Client: What does the starting design look like, and how does it sit? It is a 63-residue minibinder against 5-formyltetrahydrofolate cyclo-ligase from Thermodesulfobacteriales.

Target: MSSIGEEKARLRAEMRARRAGLSPDLRRHLSRKITERLLELELFRQARVIFFFASFGDEVETWEALGRALLEGKVVALPRTHLRERTLSFHRLYTLGELVPGPFGILEPPAENPEIPPEAAQLVLVPGLAFDPQGRRLGYGGGFYDRLLSRTQGFRLALAFECQIVERVPTEAHDLRVEAILTEKGLRKTRPFFRKPIPQGGPGPFSLPEPPGRLRPPDDSWEGD

Starting binder: DKKEDIDMFLEAIENLVENAKNSVDAYLEGKSEKSREELIFYLKHIEENIELVIELIIEILEE

Predicted structure:
């Protein structure tokens, strides 16, 4: 038995219990606080192409921020799940009403909506069960987001409740990390973090907005309340 | 590994069945085209997850 696999299984069980311990009213309240902080981030304001996750169950809710991004004319993309390949493709969303159920029961854009390549993402909102101060992430399994994150140079921002922050997430050395974590208590820059520059002039399909220069977390402290 | 994958697909089936039950109730109450379309999506996704579990079990038995 792998000791990493056993550590992950124990942590998953613990983190599911922590999230289940948040009452629905508290979870909604904390999600609103996270949304308010997200909308005020310069990262969010400057990004024109944003990859959201379609929140479900007891996750941080993303629907209000997503709806606001649509109203502001941003390019919003949501994942479609490809079970056999263990991959996500991101498709543009135009309205919340066009969403359909996907293979996990999570809402997805229709398959015919335009696919947005991962290289075009300027901001990627990342879900997970747990995160640590070094930006390690414990996902739900299957490796779907890990495969996506290897293909994007967009800023990777985790949305999580504070109770999902742990001292250390067991991970392999090659696992991709998030650059920051946003909770109801504020923005947390991860450490140590190093990101290789992306070559300028990445793909520029016809109607995608020009990416902002470097999307960086605000210079605010970790306790940016 | 194959056990982790089977567990993942079974959890998806559980979620999809619950959603399908809710869609049946909504359809019977309102008989909307949207509720019918959602129910069909849930049922087709359940079928897909079952097929993947069966394929993994067959692979295990052939090892």
């Amino acid at each position: 038995m792998s000791s990493i696999g056993e550590e992950k299984a124990r942590l998953r069980a613990e983190m599911r219990a922590r999230r289940a311990g948040l009452s629905p009213d508290l979870r909604r309240h904390l999600s609103r606080k996270i949304t308010e902080r997200l909308l005020e981030l310069e990262l969010f304001r400057q990004a024109r192409v944003i990859f959201f996750f379609a929140s479900f169950g007891d996750e941080v809710e993303t629907w209000e921020a997503l709806g606001r991004a649509l109203l502001e004319g941003k390019v919003v993309a949501l994942p479609r799940t490809h079970l056999r390949e263990r991959t996500l493709s991101f498709h543009r969303l135009y309205t919340l009403g066009e969403l359909v159920p996907g293979p996990f029961g999570i809402l997805e854009p229709p398959a015919e909506n335009p696919e947005i390549p991962p290289e075009a993402a300027q901001l990627v909102l990342v879900p997970g069960l747990a995160f640590d101060p070094q930006g390690r992430r414990l996902g739900y399994g299957g490796g779907f987001y890990d495969r996506l994150l290897s293909r994007t140079q967009g800023f990777r921002l985790a949305l999580a409740f504070e109770c999902q922050i742990v001292e250390r997430v067991p991970t392999e050395a090659h696992d991709l990390r998030v650059e920051a974590i946003l909770t109801e208590k504020g923005l947390r820059k991860t450490r140590p973090f190093f990101r290789k520059p992306i070559p300028q002039g990445g793909p520029g399909p016809f109607s995608l907005p020009e990416p902002p220069g470097r999307l960086r977390p605000p210079d605010d402290s970790w306790e940016g309340d | 590994d194959k056990k982790e994958d089977i567990d993942m697909f079974l959890e998806a089936i559980e979620n999809l069945v619950e959603n399908a039950k809710n869609s049946v109730d909504a359809y019977l109450e309102g008989k909307s085209e949207k509720s019918r379309e959602e129910l069909i999506f849930y049922l087709k996704h359940i079928e897909e997850n079952i097929e993947l579990v069966i394929e993994l079990i067959i692979e295990i038995l052939e090892e």

Consultant: All structures and outcomes here are computed predictions, not laboratory measurements. The binder's two helices lie against target residues V100 to G105. On helix 1, M8, A12 and L16 gather around target F104. On helix 2, E38, F41 and Y42 meet target P101, while H45 and N49 hydrogen-bond to the target backbone. Binder E48 and L52 touch target L83, and E4, D5 and E55 form salt bridges with target R12, R86 and R84, respectively.

Client: With that as the baseline, what does F9Y do?

Consultant: It ranks about the same and is not kept. On helix 1, F9 grazes target L83, whereas tyrosine's added hydroxyl hydrogen-bonds to target R86. That bond may only repay the cost of displacing water.

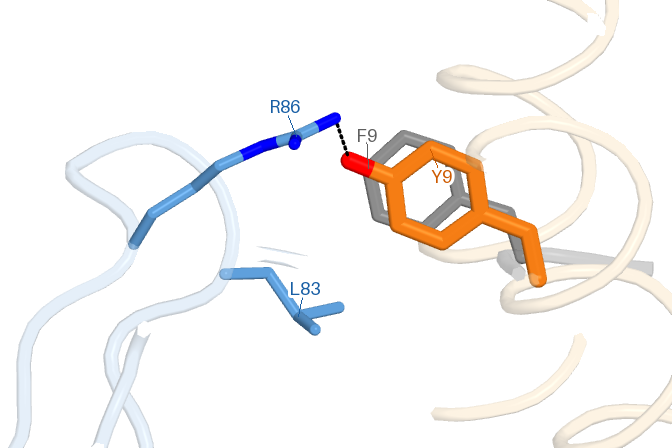
F9Y near target L83 and R86, with the old side chain gray, the new one orange and target residues blue. Each close-up shows one of several predicted models, with close polar atoms joined by dashes; the description keeps to bonds found in a majority of the models.

Client: What about M8R, E48L and L52V together?

Consultant: The predicted loss is large, and the mutant cannot be placed reliably. In the baseline, M8 lies against target F104, G142 and F144, while E48 and L52 meet target L83. A charge among aromatic rings or a shorter side chain at 52 could hurt, but no substitution is isolated.

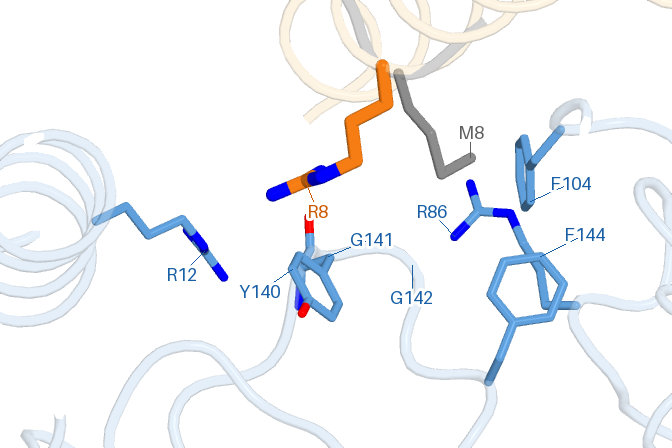
M8R overlaid on the baseline pose, near target F104, G142 and F144.

Client: And F41S with H45Y?

Consultant: Predicted affinity is essentially unchanged, so the baseline stays. Serine gives up F41's packing on target V100 and P101, and tyrosine loses H45's hydrogen bond to the P101 backbone. The binder shifts, bringing N15 against target F104 and N19 against target P101 and G102, which may compensate.

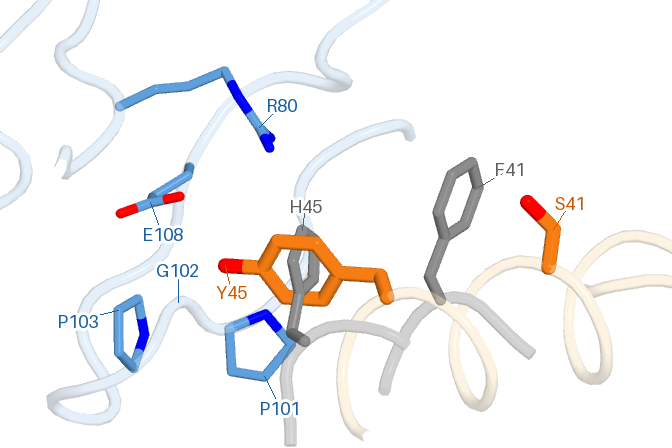
H45Y and F41S near target P101, G102 and P103, with the old binder overlaid on the new pose.

Client: How do M8Q, E38V and L52I fare?

Consultant: This mutant ranks far worse and has no dependable pose. The original residues touch target F104, P101 and L83, respectively. Glutamine is more polar than methionine, and beta-branched valine and isoleucine suit helices less well, so several causes are plausible.

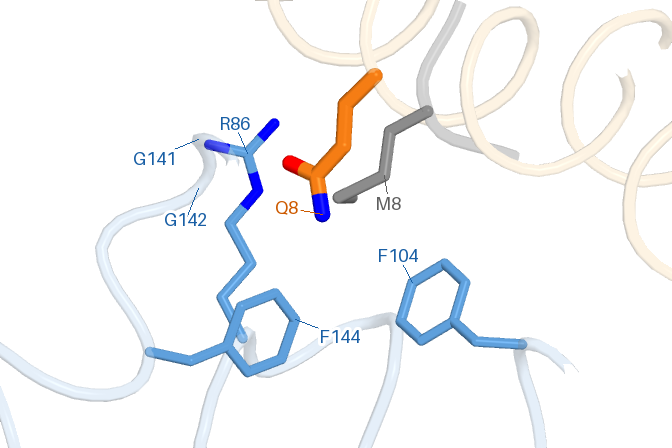
M8Q beside target F104, G142 and F144.

Client: What happens with E48Y and N49A?

Consultant: The modelled interface deteriorates sharply, leaving the placement uncertain. Alanine cannot reproduce N49's hydrogen bond to the backbone of target P103, and tyrosine adds bulk where E48 meets target L83. Either could be responsible.

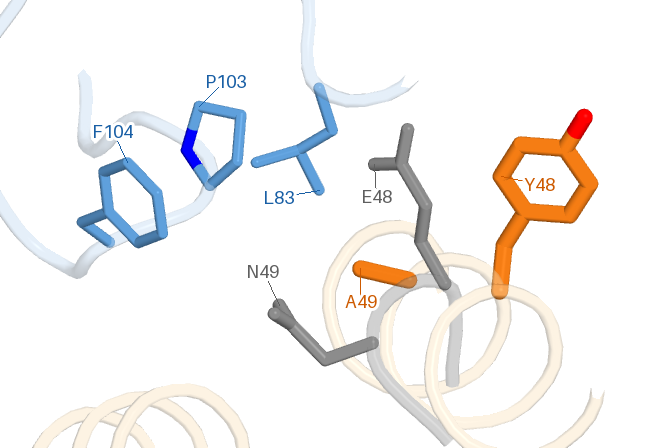
E48Y and N49A overlaid on the baseline pose, with target L83, P103 and F104.

Client: And Y42M alone?

Consultant: The ranking holds level, and the substitution is not adopted. Methionine rests on target P101 as tyrosine does, suggesting that this contact needs no aromatic ring. The pose shifts, with binder N15 reaching target F56 and E4 losing its salt bridge.

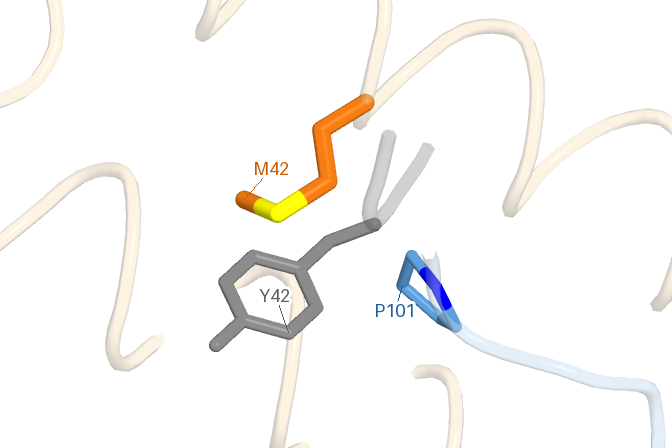
Y42M at target P101, with the old binder overlaid on the new pose.

Client: What do E4Q, D5I and L52F do?

Consultant: Predicted affinity is lower, and no reliable pose emerges. Helix 1 loses the acids that pair with target R12 and R86, while a bulky ring replaces the leucine beside target L83 and R84. Lost charge and possible crowding cannot be separated here.

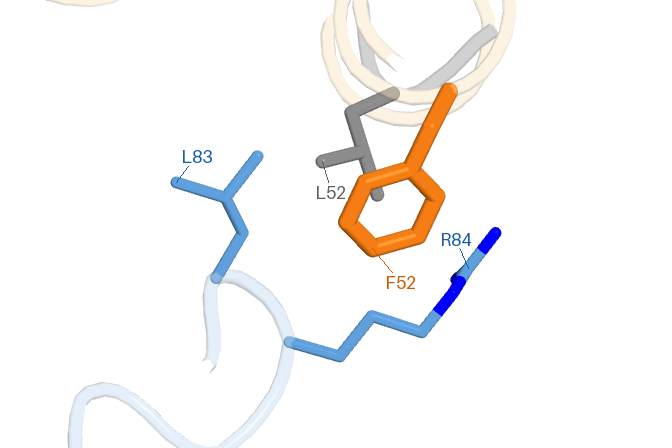
L52F overlaid on the baseline pose, beside target L83 and R84.

Client: How about D5E, F41I and H45R?

Consultant: There is no appreciable predicted change, and the baseline stands. Glutamate keeps the salt bridge to target R86, isoleucine still touches target P101, and arginine takes over histidine's backbone hydrogen bond there. Each replacement seems to preserve the relevant chemistry.

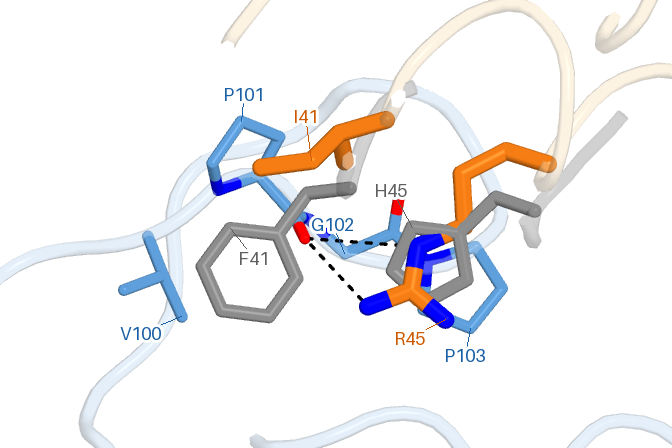
H45R and F41I along target V100 to P103.

Client: What does V53N do?

Consultant: It gives a predicted gain and becomes the baseline. V53, on helix 2, has no consistent target contact, whereas asparagine hydrogen-bonds to the backbone of target P103. Its amide plausibly satisfies an exposed backbone group. The binder also resettles, bringing H45 and I46 against target P101 and losing the E4 salt bridge, so the new bond may be only part of the reason.

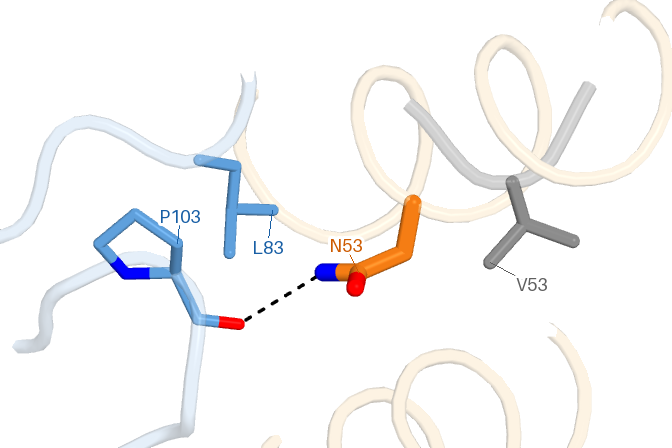
V53N near target L83 and P103, with the old binder overlaid on the new pose.

Client: And L52A?

Consultant: The modelled interaction gets weaker. In this baseline, L52 nestles against target L83 and P103, while alanine hardly reaches L83. This single substitution suggests that leucine's nonpolar bulk is useful here.

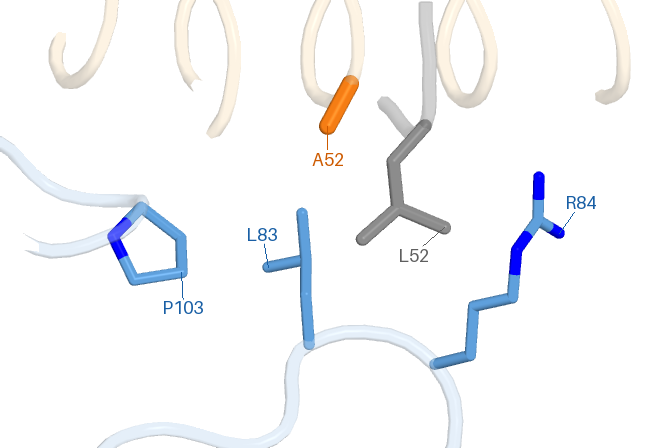
L52A with target L83, R84 and P103.

Client: What about L16V with N49E?

Consultant: The pair ranks far worse, with no trustworthy placement. Baseline L16 touches target G105, and N49 now hydrogen-bonds to the backbone of target P101 and G102. Glutamate lacks asparagine's hydrogen-bond donor and may bury a charge, though the shorter valine could also contribute.

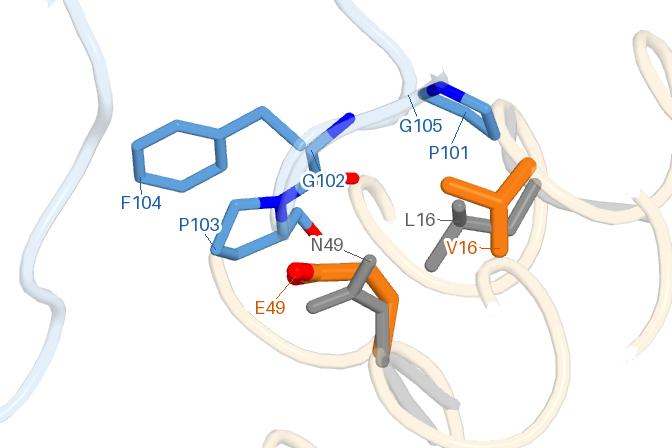
N49E and L16V overlaid on the baseline pose, along target P101 to G105.

Client: How do D5S and A12G compare?

Consultant: They bring a predicted loss. On helix 1, serine trades the salt bridge with target R86 for a hydrogen bond, and glycine only skims target F104, where alanine makes firm contact. Either weaker attraction or reduced packing could account for it.

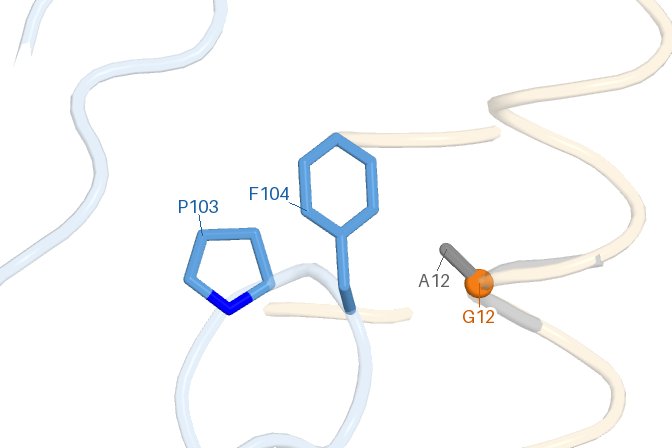
A12G near target P103 and F104, with the old binder overlaid on the new pose.

Client: And F9Y with N19L?

Consultant: The modelled interface improves, and both substitutions carry forward. Position 9 touches target L83 either way. Further along helix 1, leucine exchanges N19's hydrogen bond to the backbone of target G105 for packing on P101 and G105. Covering the nonpolar proline ring is a plausible benefit, but F9Y's neutral result comes from an earlier baseline, so the credit remains shared.

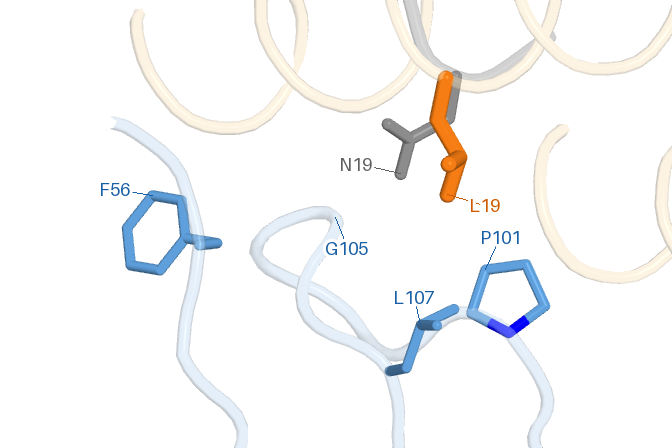
N19L among target F56, P101, G105 and L107.

Client: What comes of D5Q, Y9F and N49Q?

Consultant: Predicted affinity is much lower. Q5 loses the salt bridge to target R86, while F9 still meets target L83. Q49 stays against target G102 and P103 but loses asparagine's backbone hydrogen bonds, although binder H45 gains such a bond. The longer amide may fit poorly, and the lost charge may add to the cost.

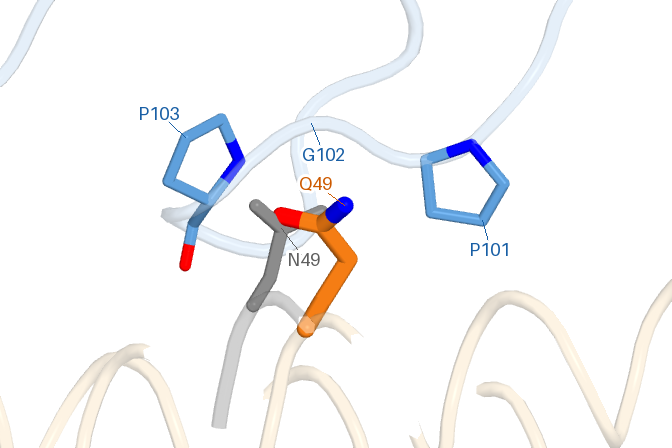
N49Q beside target P101, G102 and P103.

Client: What about L19Q and L52S?

Consultant: This mutant ranks worse. Glutamine hydrogen-bonds to the backbone of target G105 but leaves P101. Serine gives up most of leucine's contact with target L83 and R84, and binder E55 loses its salt bridge. Both substitutions remove nonpolar packing, which probably matters.

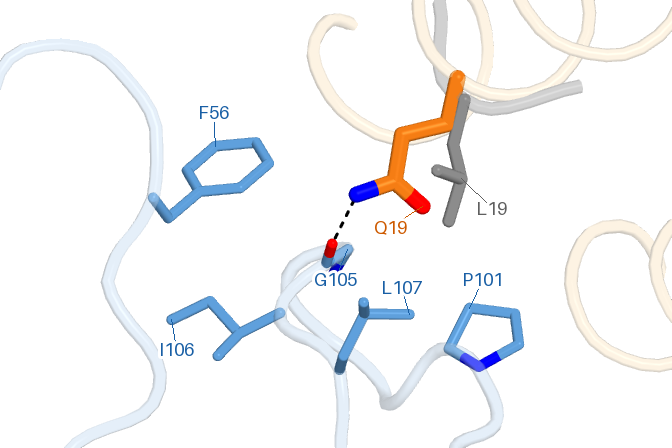
L19Q near target P101, G105 and L107.

Client: How do A12G, E38Q and I60A fare?

Consultant: Predicted affinity is higher, making this the baseline. The contacts do not explain why: glycine loosens the contact with target F104, and helix 2 positions 38 and 60 have no steady target partner before or after. A12G also appears in a losing mutant, so it cannot be called helpful by itself.

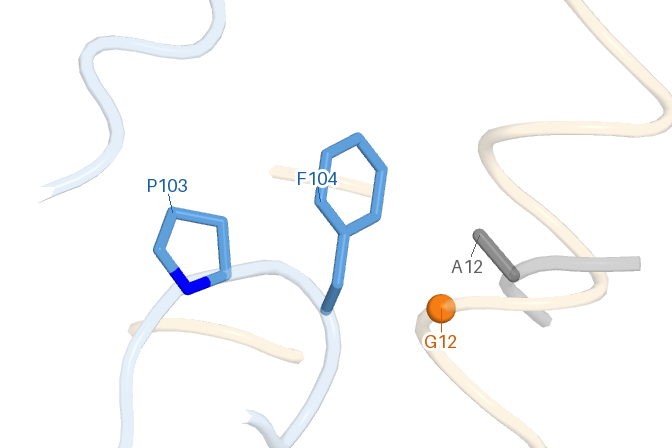
A12G beside target P103 and F104.

Client: And K34E, N49I and E59Q?

Consultant: The modelled interaction gets far weaker, and the pose becomes uncertain. In the baseline, loop residue K34 rests on target W222, N49 bonds to the backbone of target P101, and E59 on helix 2 pairs with target R84. Isoleucine cannot make that bond, and both charge changes could compound the loss.

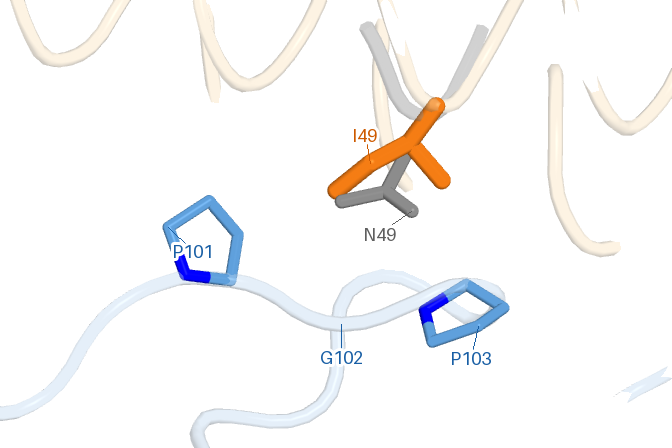
N49I with target P101, G102 and P103.

Client: What do M8I, F41L and N49F do?

Consultant: They cause a large predicted loss, with no credible placement. Baseline M8 touches target F104, while F41 only brushes target V100. Phenylalanine at 49 removes the amide and may crowd target G102 and P103, though its effect is not isolated.

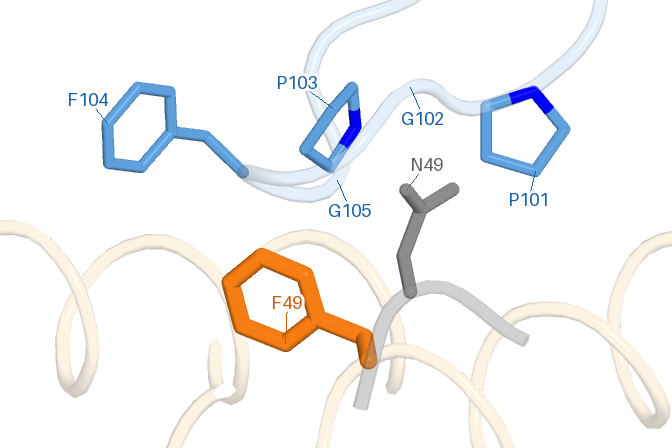
N49F along target P101 to G105.

Client: Which design is best overall?

Consultant: The one carrying F9Y, A12G, N19L, E38Q, V53N and I60A. It ranks far better than the start, and its interface is predicted with confidence.

Final binder: DKKEDIDMYLEGIENLVELAKNSVDAYLEGKSEKSREQLIFYLKHIEENIELNIELIIEALEE

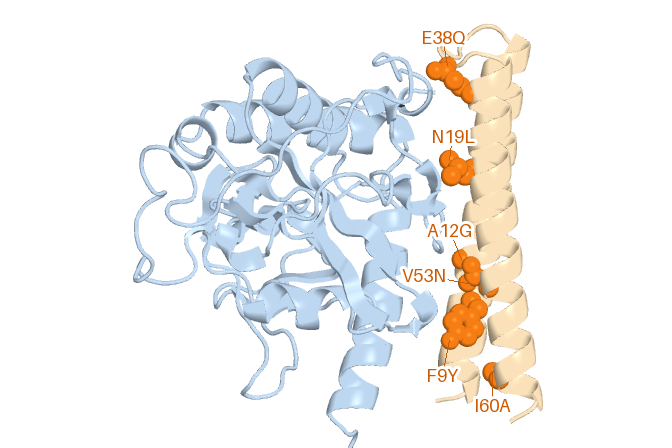
The final complex, with the target pale blue, the binder pale orange and side chains that differ from the start as orange spheres.

Client: So what does this target want from a binder?

Consultant: The predictions favor short amides facing its exposed backbone, with binder N49 bonding to target P101 and N53 to target P103. Around them, they favor hydrophobic packing: M8 on target F104, L19 on target P101 and G105, and Y9 and L52 on target L83. Acids at binder positions 5, 11, 55 and 59 complement target R86, R16 and R84. Single substitutions support N53 and L52 most directly, while positions 41, 42 and 45 appear tolerant, at least in the starting design.

The predictions discourage shrinking L52, removing the charge at 5, and replacing M8 or N49. Every mutant that alters M8 or N49 ranks far worse, although each carries other substitutions too.